Target, an HMA domain-containing protein from Pseudomonadota: MQTLTLSIDGMTCMGCVSNITRVLTALPGVSQADVSKETASATLTFDETQQNAASFKQAIEDAGFDVRD
Starting minibinder: SLFLRIVEAYAREEGEDPEEFARYLRKNLSEEDLDIIINRILADPNVTLPELIEALEKKRGRPYSKARRKELFKAIRFLWAAIEIYMEELASQ

Every structure and every change in binding described here comes from a computational model that scores predicted interfaces; nothing has been measured.

### Step 1: W80L

The first edit replaces the binder's Trp80, in helix 5, with leucine. In the starting design, which is the current lead, this tryptophan lies against Cys13 and Gly15 of the target. Leucine is still greasy, but it is smaller and has no aromatic ring.

On this prediction, W80L would make binding weaker. The model no longer places residue 80 with confidence, so no replacement contacts can be described. The likely reason is that leucine offers too little surface to cover what the tryptophan covered. The lead keeps Trp80.

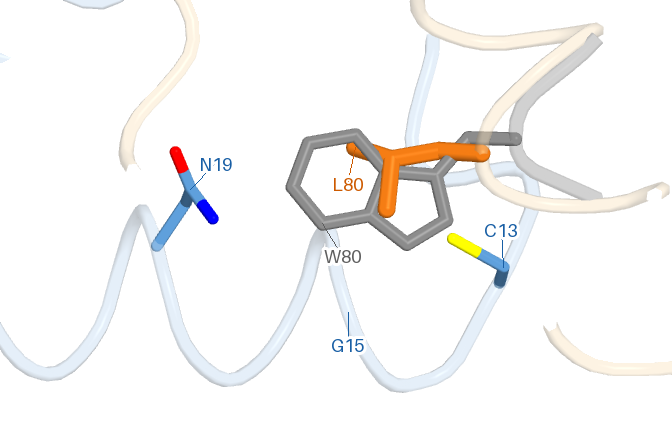
Close-up of W80L near the target's Cys13, Gly15 and Asn19, with the old side chain in gray, the new one in orange and the target's residues in blue. These views use one predicted model apiece and draw its polar contacts as dashes; the text follows the consensus of the predictions, so the two can differ.

### Step 2: L49Y, F78K, E84Q

Three edits go in together. Binder Leu49, at helix 4, hydrogen-bonds through its backbone to target Asn19, while its side chain sits against Gly64 and Phe65. Phe78, in helix 5, only brushes Thr12. Glu84, also in helix 5, covers Cys13 and Met14, and its side chain hydrogen-bonds to the backbone of Met14 and Gly15. The edits bring in a larger aromatic ring, a positive charge and a neutral amide, respectively.

Once L49Y, F78K and E84Q are made, the predicted interaction with the target is severely undermined. None of the three new residues has a reliable modelled position. Glutamine is close to glutamate in size but lacks its charge, which may matter here, though the step cannot say which edit does the harm. All three are dropped.

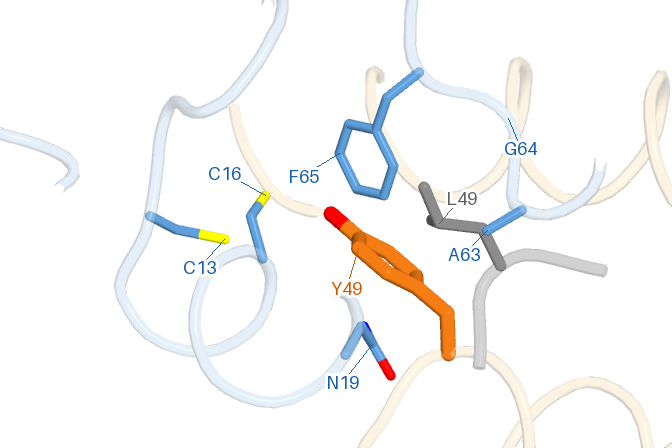
Close-up of L49Y, with the target's Asn19, Gly64 and Phe65 among the residues drawn.

### Step 3: N46R, L49E, W80R

The next set touches two regions. Asn46, in the loop before helix 4, makes a backbone hydrogen bond to target Arg22. Leu49 and Trp80 hold the contacts already described, against Gly64 and Phe65 and against Cys13 and Gly15. Each of the three becomes a charged residue: arginine, glutamate and arginine.

N46R, L49E and W80R together render the binder far less potent at binding the target, by the model's estimate. The new side chains cannot be placed with any certainty. Putting charge where two greasy side chains were buried is a plausible cause, and an arginine at 46 would also face the target's own Arg22. The individual shares stay unknown, and the current lead is unchanged.

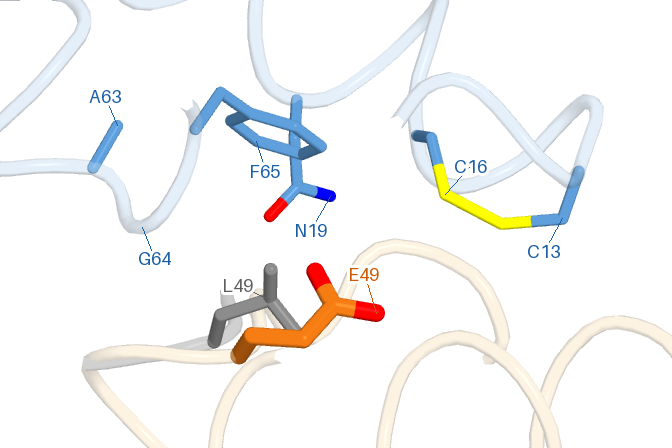
Close-up of L49E, laid onto the earlier design's pose, with the target's Asn19, Gly64 and Phe65 among the residues drawn.

### Step 4: R77A, A81V, E84D

All three edits fall in helix 5. Arg77 is the busiest residue there: its side chain hydrogen-bonds to the backbone of target Gly10 and Gly64 and lies along Gly10, Cys16 and Phe65, while its own backbone bonds to Thr12. Ala81 rests on Thr12, and Glu84 holds Met14 and Gly15 as before. Alanine strips residue 77 of its reach and charge, valine adds a little bulk at 81, and aspartate keeps the charge at 84 on a shorter side chain.

On this prediction, R77A, A81V and E84D would make binding much weaker. No dependable contacts remain to be read at the three positions. Alanine cannot make the arginine's side-chain hydrogen bonds, so R77A is the natural suspect, but the step does not isolate it. The lead stays as it was.

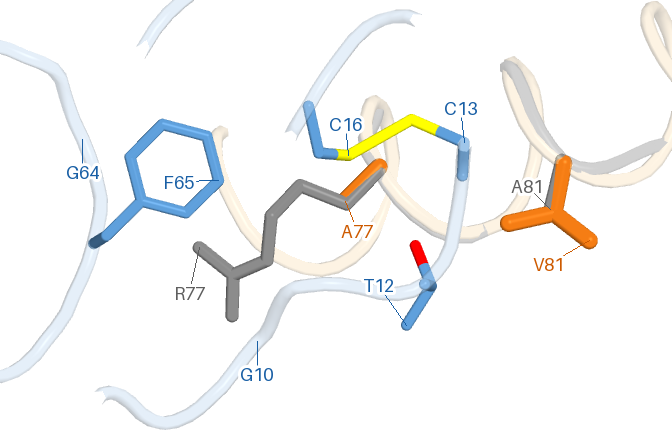
Close-up of R77A and A81V, laid onto the earlier design's pose, with the target's Gly10, Thr12, Gly64 and Phe65 among the residues drawn.

### Step 5: E8R, R40M, P50N

Two of these edits lie away from the interface: Glu8 in helix 1 and Arg40 in helix 3 have no steady contact with the target. The third, Pro50 in helix 4, rests against target Ala63. Asparagine in its place is polar and can form side-chain hydrogen bonds, which proline's side chain cannot.

Once E8R, R40M and P50N are made, the predicted interaction with the target is strengthened. Arg8 and Met40 still touch nothing steadily, while Asn50 gives up the contact with Ala63 and hydrogen-bonds through its side chain to the backbone of Asp62. That new bond may well contribute, but the edits came as a group and the credit cannot be divided. All three carry forward into the new current lead.

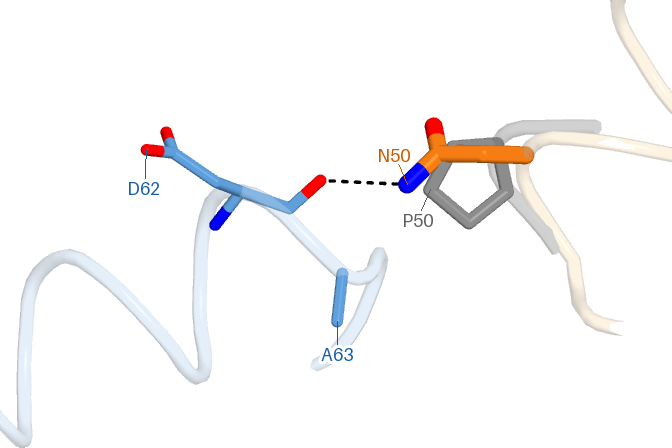
Close-up of P50N beside the target's Asp62 and Ala63.

### Step 6: L49R, F73Y, R77M

Leu49 and Arg77 return, still with the contacts described above. Phe73, in helix 5, sits against target Gly64. The edits place a long charged side chain at 49, add a hydroxyl to the ring at 73, and put a long but uncharged side chain at 77.

L49R, F73Y and R77M render the binder far less potent at binding the target, as modelled. The new residues have no trustworthy placement. Methionine has length but cannot replace arginine's hydrogen bonds, and this may be part of the trouble; the effect of F73Y cannot be separated out. None of the edits is kept.

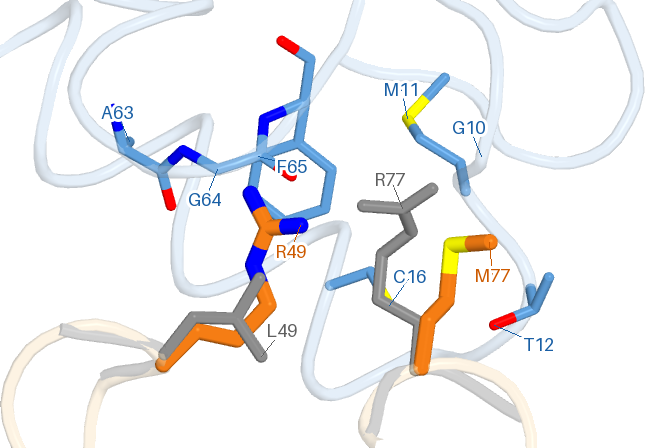
Close-up of R77M and L49R, laid onto the earlier design's pose, with the target's Gly10, Thr12, Gly64 and Phe65 among the residues drawn.

### Step 7: L49E, R77Y, F78I

Here Leu49 becomes glutamate again, in different company. Arg77 becomes tyrosine, trading its charge for an aromatic ring, and Phe78, which in this lead rests on target Thr12, becomes the smaller isoleucine.

On this prediction, L49E, R77Y and F78I would make binding much weaker. The model commits to no position for any of them. The loss of arginine's charge and the arrival of a negative charge at 49 are both reasonable explanations, and the step cannot choose between them. The current lead stands.

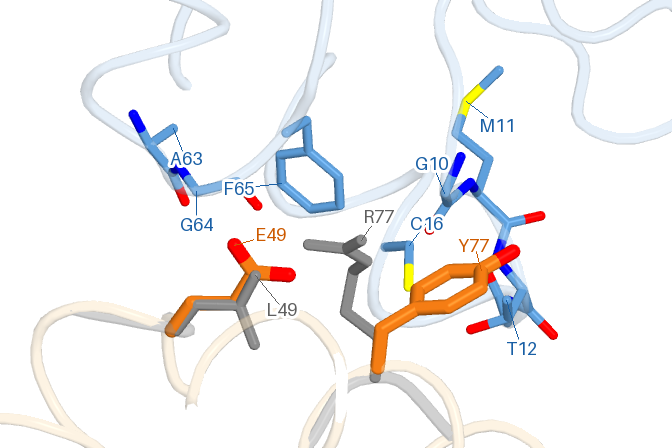
Close-up of R77Y and L49E, laid onto the earlier design's pose, with the target's Gly10, Thr12, Gly64 and Phe65 among the residues drawn.

### Step 8: R77S

This edit tests position 77 alone. Arg77 bonds to the backbone of target Gly10 and Gly64, lies along Gly10, Cys16 and Phe65, and bonds to Thr12 through its own backbone. Serine is polar, but small and uncharged.

Once R77S is made, the predicted interaction with the target is severely undermined. Ser77 has no well-defined place in the model. With no other edit present, the loss belongs to this position: serine is probably too short to reach what the arginine reached. Arg77 stays.

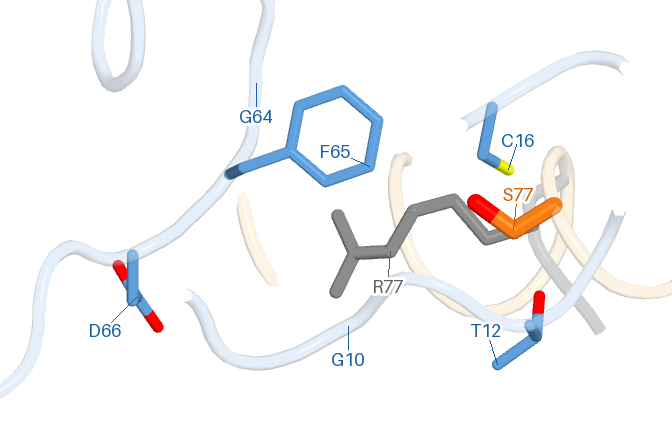
Close-up of R77S, with the target's Gly10, Thr12, Gly64 and Phe65 among the residues drawn.

### Step 9: L49T

Position 49 now gets its own test. Leu49 bonds to target Asn19 through its backbone and presses its side chain against Gly64 and Phe65. Threonine is smaller and partly polar.

L49T renders the binder far less potent at binding the target, according to the model. No settled contacts can be read for Thr49. The probable cause is the loss of greasy surface against Gly64 and Phe65. The lead keeps Leu49.

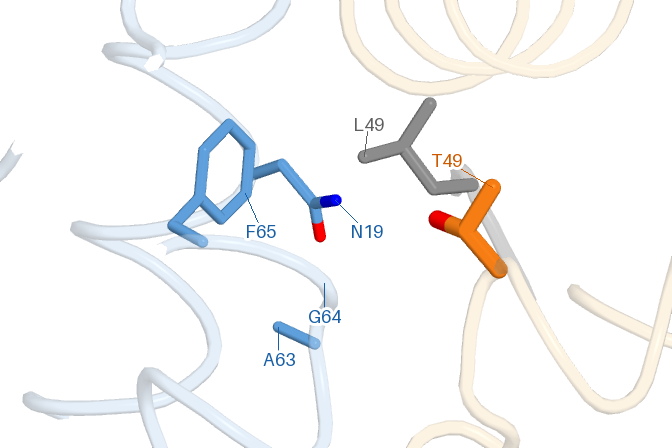
Close-up of L49T beside the target's Asn19, Ala63, Gly64 and Phe65.

### Step 10: D33E, V47I, S65P

Asp33 in helix 3 and Ser65 in a loop have no steady contact with the target. Val47, in the loop before helix 4, makes a backbone hydrogen bond to target Asn19. The edits lengthen an acid at 33, enlarge a greasy side chain at 47 and bring a proline to 65.

On this prediction, D33E, V47I and S65P would make binding weaker. Ile47 keeps the backbone bond to Asn19, and the other two still touch nothing steadily, so the contacts do not explain the drop. The three edits are set aside together.

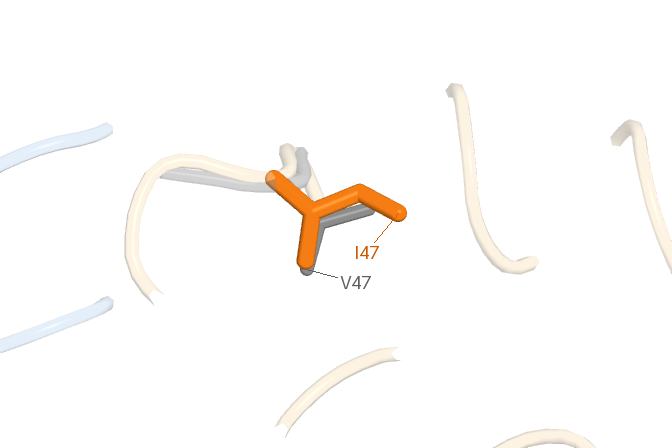
Close-up of V47I, with no target residue near enough to be drawn.

### Step 11: N50Y, F78Y, E84Q

Asn50, which entered the lead in step 5, hydrogen-bonds to the backbone of target Asp62. Phe78 rests on Thr12, and Glu84 covers Cys13 and Met14 while bonding to the backbone of Met14 and Gly15. The edits put a bulky ring at 50, a hydroxyl on the ring at 78 and a neutral amide at 84.

Once N50Y, F78Y and E84Q are made, the predicted interaction with the target is severely undermined. All three positions lose their clear contacts. E84Q again removes a negative charge, and Tyr50 is much larger than asparagine; either could be responsible. The current lead is untouched.

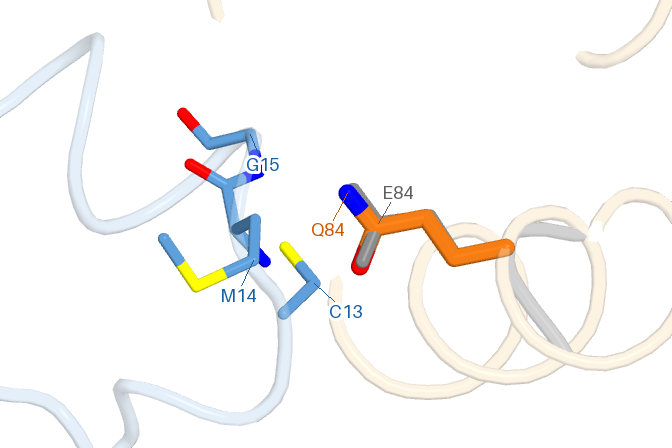
Close-up of E84Q, laid onto the earlier design's pose, beside the target's Cys13, Met14 and Gly15.

### Step 12: W80V

Trp80 is edited alone once more, this time to valine, which is smaller still than leucine. The tryptophan continues to lie against target Cys13 and Gly15.

W80V renders the binder far less potent at binding the target, in the model's reckoning. Val80 cannot be located with confidence. As with leucine, too little surface is the likely problem. Trp80 remains in the lead.

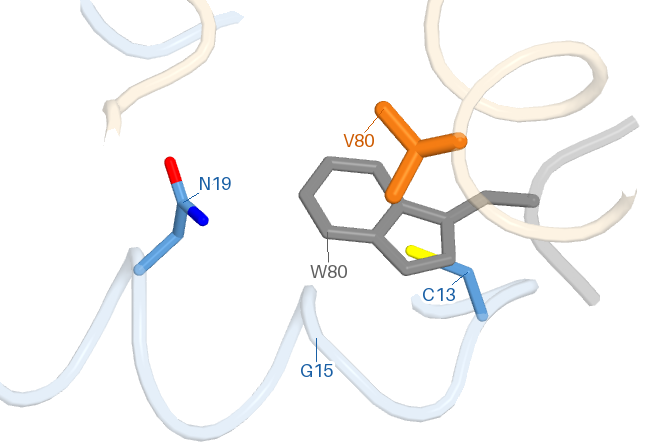
Close-up of W80V beside the target's Cys13, Gly15 and Asn19.

### Step 13: F73L, R77Y, A81S

Three helix 5 residues change at once. Phe73 sits against target Gly64, Arg77 holds its network around Gly10, Thr12 and Gly64, and Ala81 rests on Thr12. Leucine removes a ring, tyrosine removes a charge, and serine adds a small polar group.

On this prediction, F73L, R77Y and A81S would make binding much weaker. None of the new side chains is confidently positioned. Losing arginine's hydrogen bonds is again a fair explanation, but F73L and A81S remain unjudged on their own. Nothing carries forward.

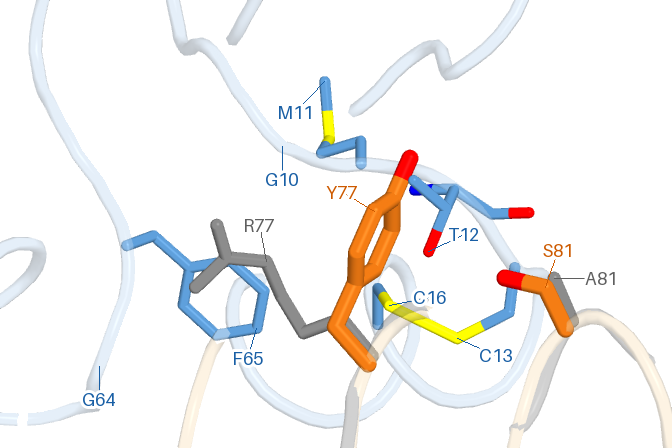
Close-up of R77Y and A81S, laid onto the earlier design's pose, with the target's Gly10, Thr12, Gly64 and Phe65 among the residues drawn.

### Step 14: T48F

Thr48 sits in the loop leading into helix 4 and touches target Asn19. Phenylalanine replaces this small, partly polar side chain with a large aromatic one.

Once T48F is made, the predicted interaction with the target is greatly strengthened. Phe48 keeps the contact with Asn19 and also reaches Arg22 and Val23. As this is a single edit, the gain is its own, and the wider greasy surface probably accounts for it. T48F joins the current lead.

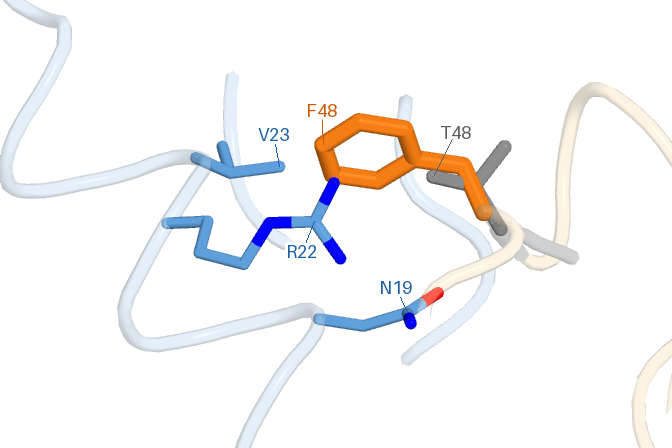
Close-up of T48F beside the target's Asn19, Arg22 and Val23.

### Step 15: D17S

Asp17 lies in a binder loop with no steady contact to the target. Serine removes its negative charge and leaves a small polar side chain.

D17S renders the binder neither noticeably more nor less potent at binding the target, on the model's estimate. Ser17 also makes no steady contact, which fits a position outside the interface. The lead keeps Asp17.

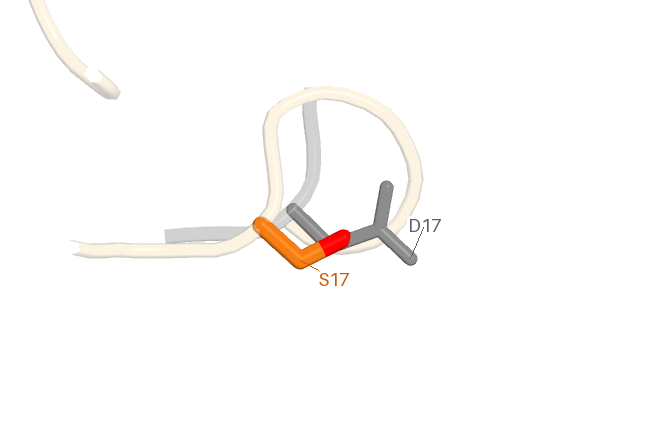
Close-up of D17S, with no target residue near enough to be drawn.

### Step 16: D33E, A82G, E84D

D33E returns with two new partners. Neither Asp33 nor Ala82, in helix 5, has a steady target contact. Glu84 covers target Cys13 and Met14 and bonds to the backbone of Met14 and Gly15; aspartate keeps its charge on a shorter side chain.

On this prediction, D33E, A82G and E84D would make binding stronger. Asp84 still touches Cys13 and bonds to the backbone of Met14, but its bond to Gly15 is gone. Elsewhere, the unedited Asn46 gains a hydrogen bond to target Ser18. That gain may help offset the loss, though the contacts do not settle which edit matters. All three carry forward.

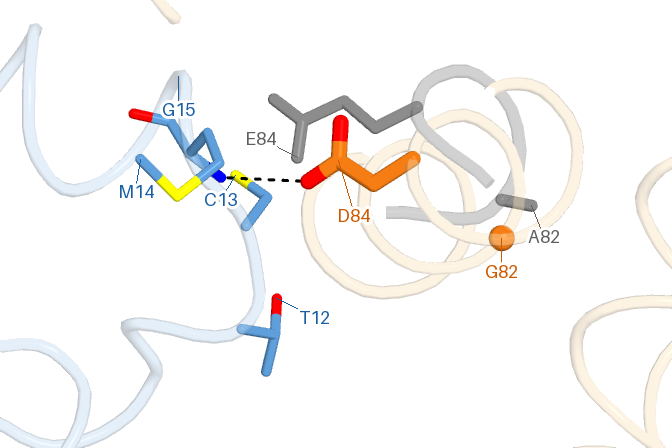
Close-up of E84D and A82G, with the target's Thr12, Cys13, Met14 and Gly15 drawn.

### What this target wants from a binder

The lead after step 16 is the best design overall, predicted to bind far more strongly than the starting one: SLFLRIVRAYAREEGEDPEEFARYLRKNLSEEELDIIINMILADPNVFLNELIEALEKKRGRPYSKARRKELFKAIRFLWAGIDIYMEELASQ

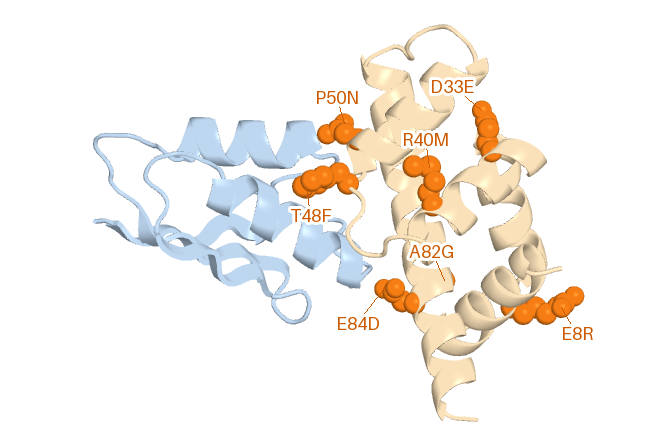
The whole final complex, with the target in pale blue, the binder in pale orange and the side chains that differ from the start as orange spheres.

The predictions favor keeping arginine at 77, where it bonds to the backbone of the target's Gly10 and Gly64. Serine alone is computed to be very costly, and alanine, methionine and tyrosine all appear in groups that fare badly. Position 49 favors leucine against Gly64 and Phe65: threonine alone is predicted to do great harm, and the groups carrying tyrosine, glutamate or arginine there do no better. Position 80 favors tryptophan over Cys13 and Gly15, since both smaller greasy replacements are predicted to weaken binding, valine more than leucine.

The clearest predicted gain is a large aromatic side chain at 48, reaching Asn19, Arg22 and Val23. At 50, asparagine bonding to the backbone of Asp62 looks favorable, but it arrived with other edits. At 84, an acid seems the safer choice: aspartate sits in the best design, while both groups containing glutamine fare badly. Phe73 against Gly64 and Ala81 against Thr12 are best left alone for now, as their replacements were never tested separately. In the final model, Lys70 also forms a salt bridge with the target's Asp66, a contact no edit has probed.

What to avoid, on these predictions, is trimming the side chains at 49, 77 or 80, or giving up the charge at 77. Edits away from the interface deserve modest expectations: D17S changes little, and D33E appears in one group that loses and another that gains.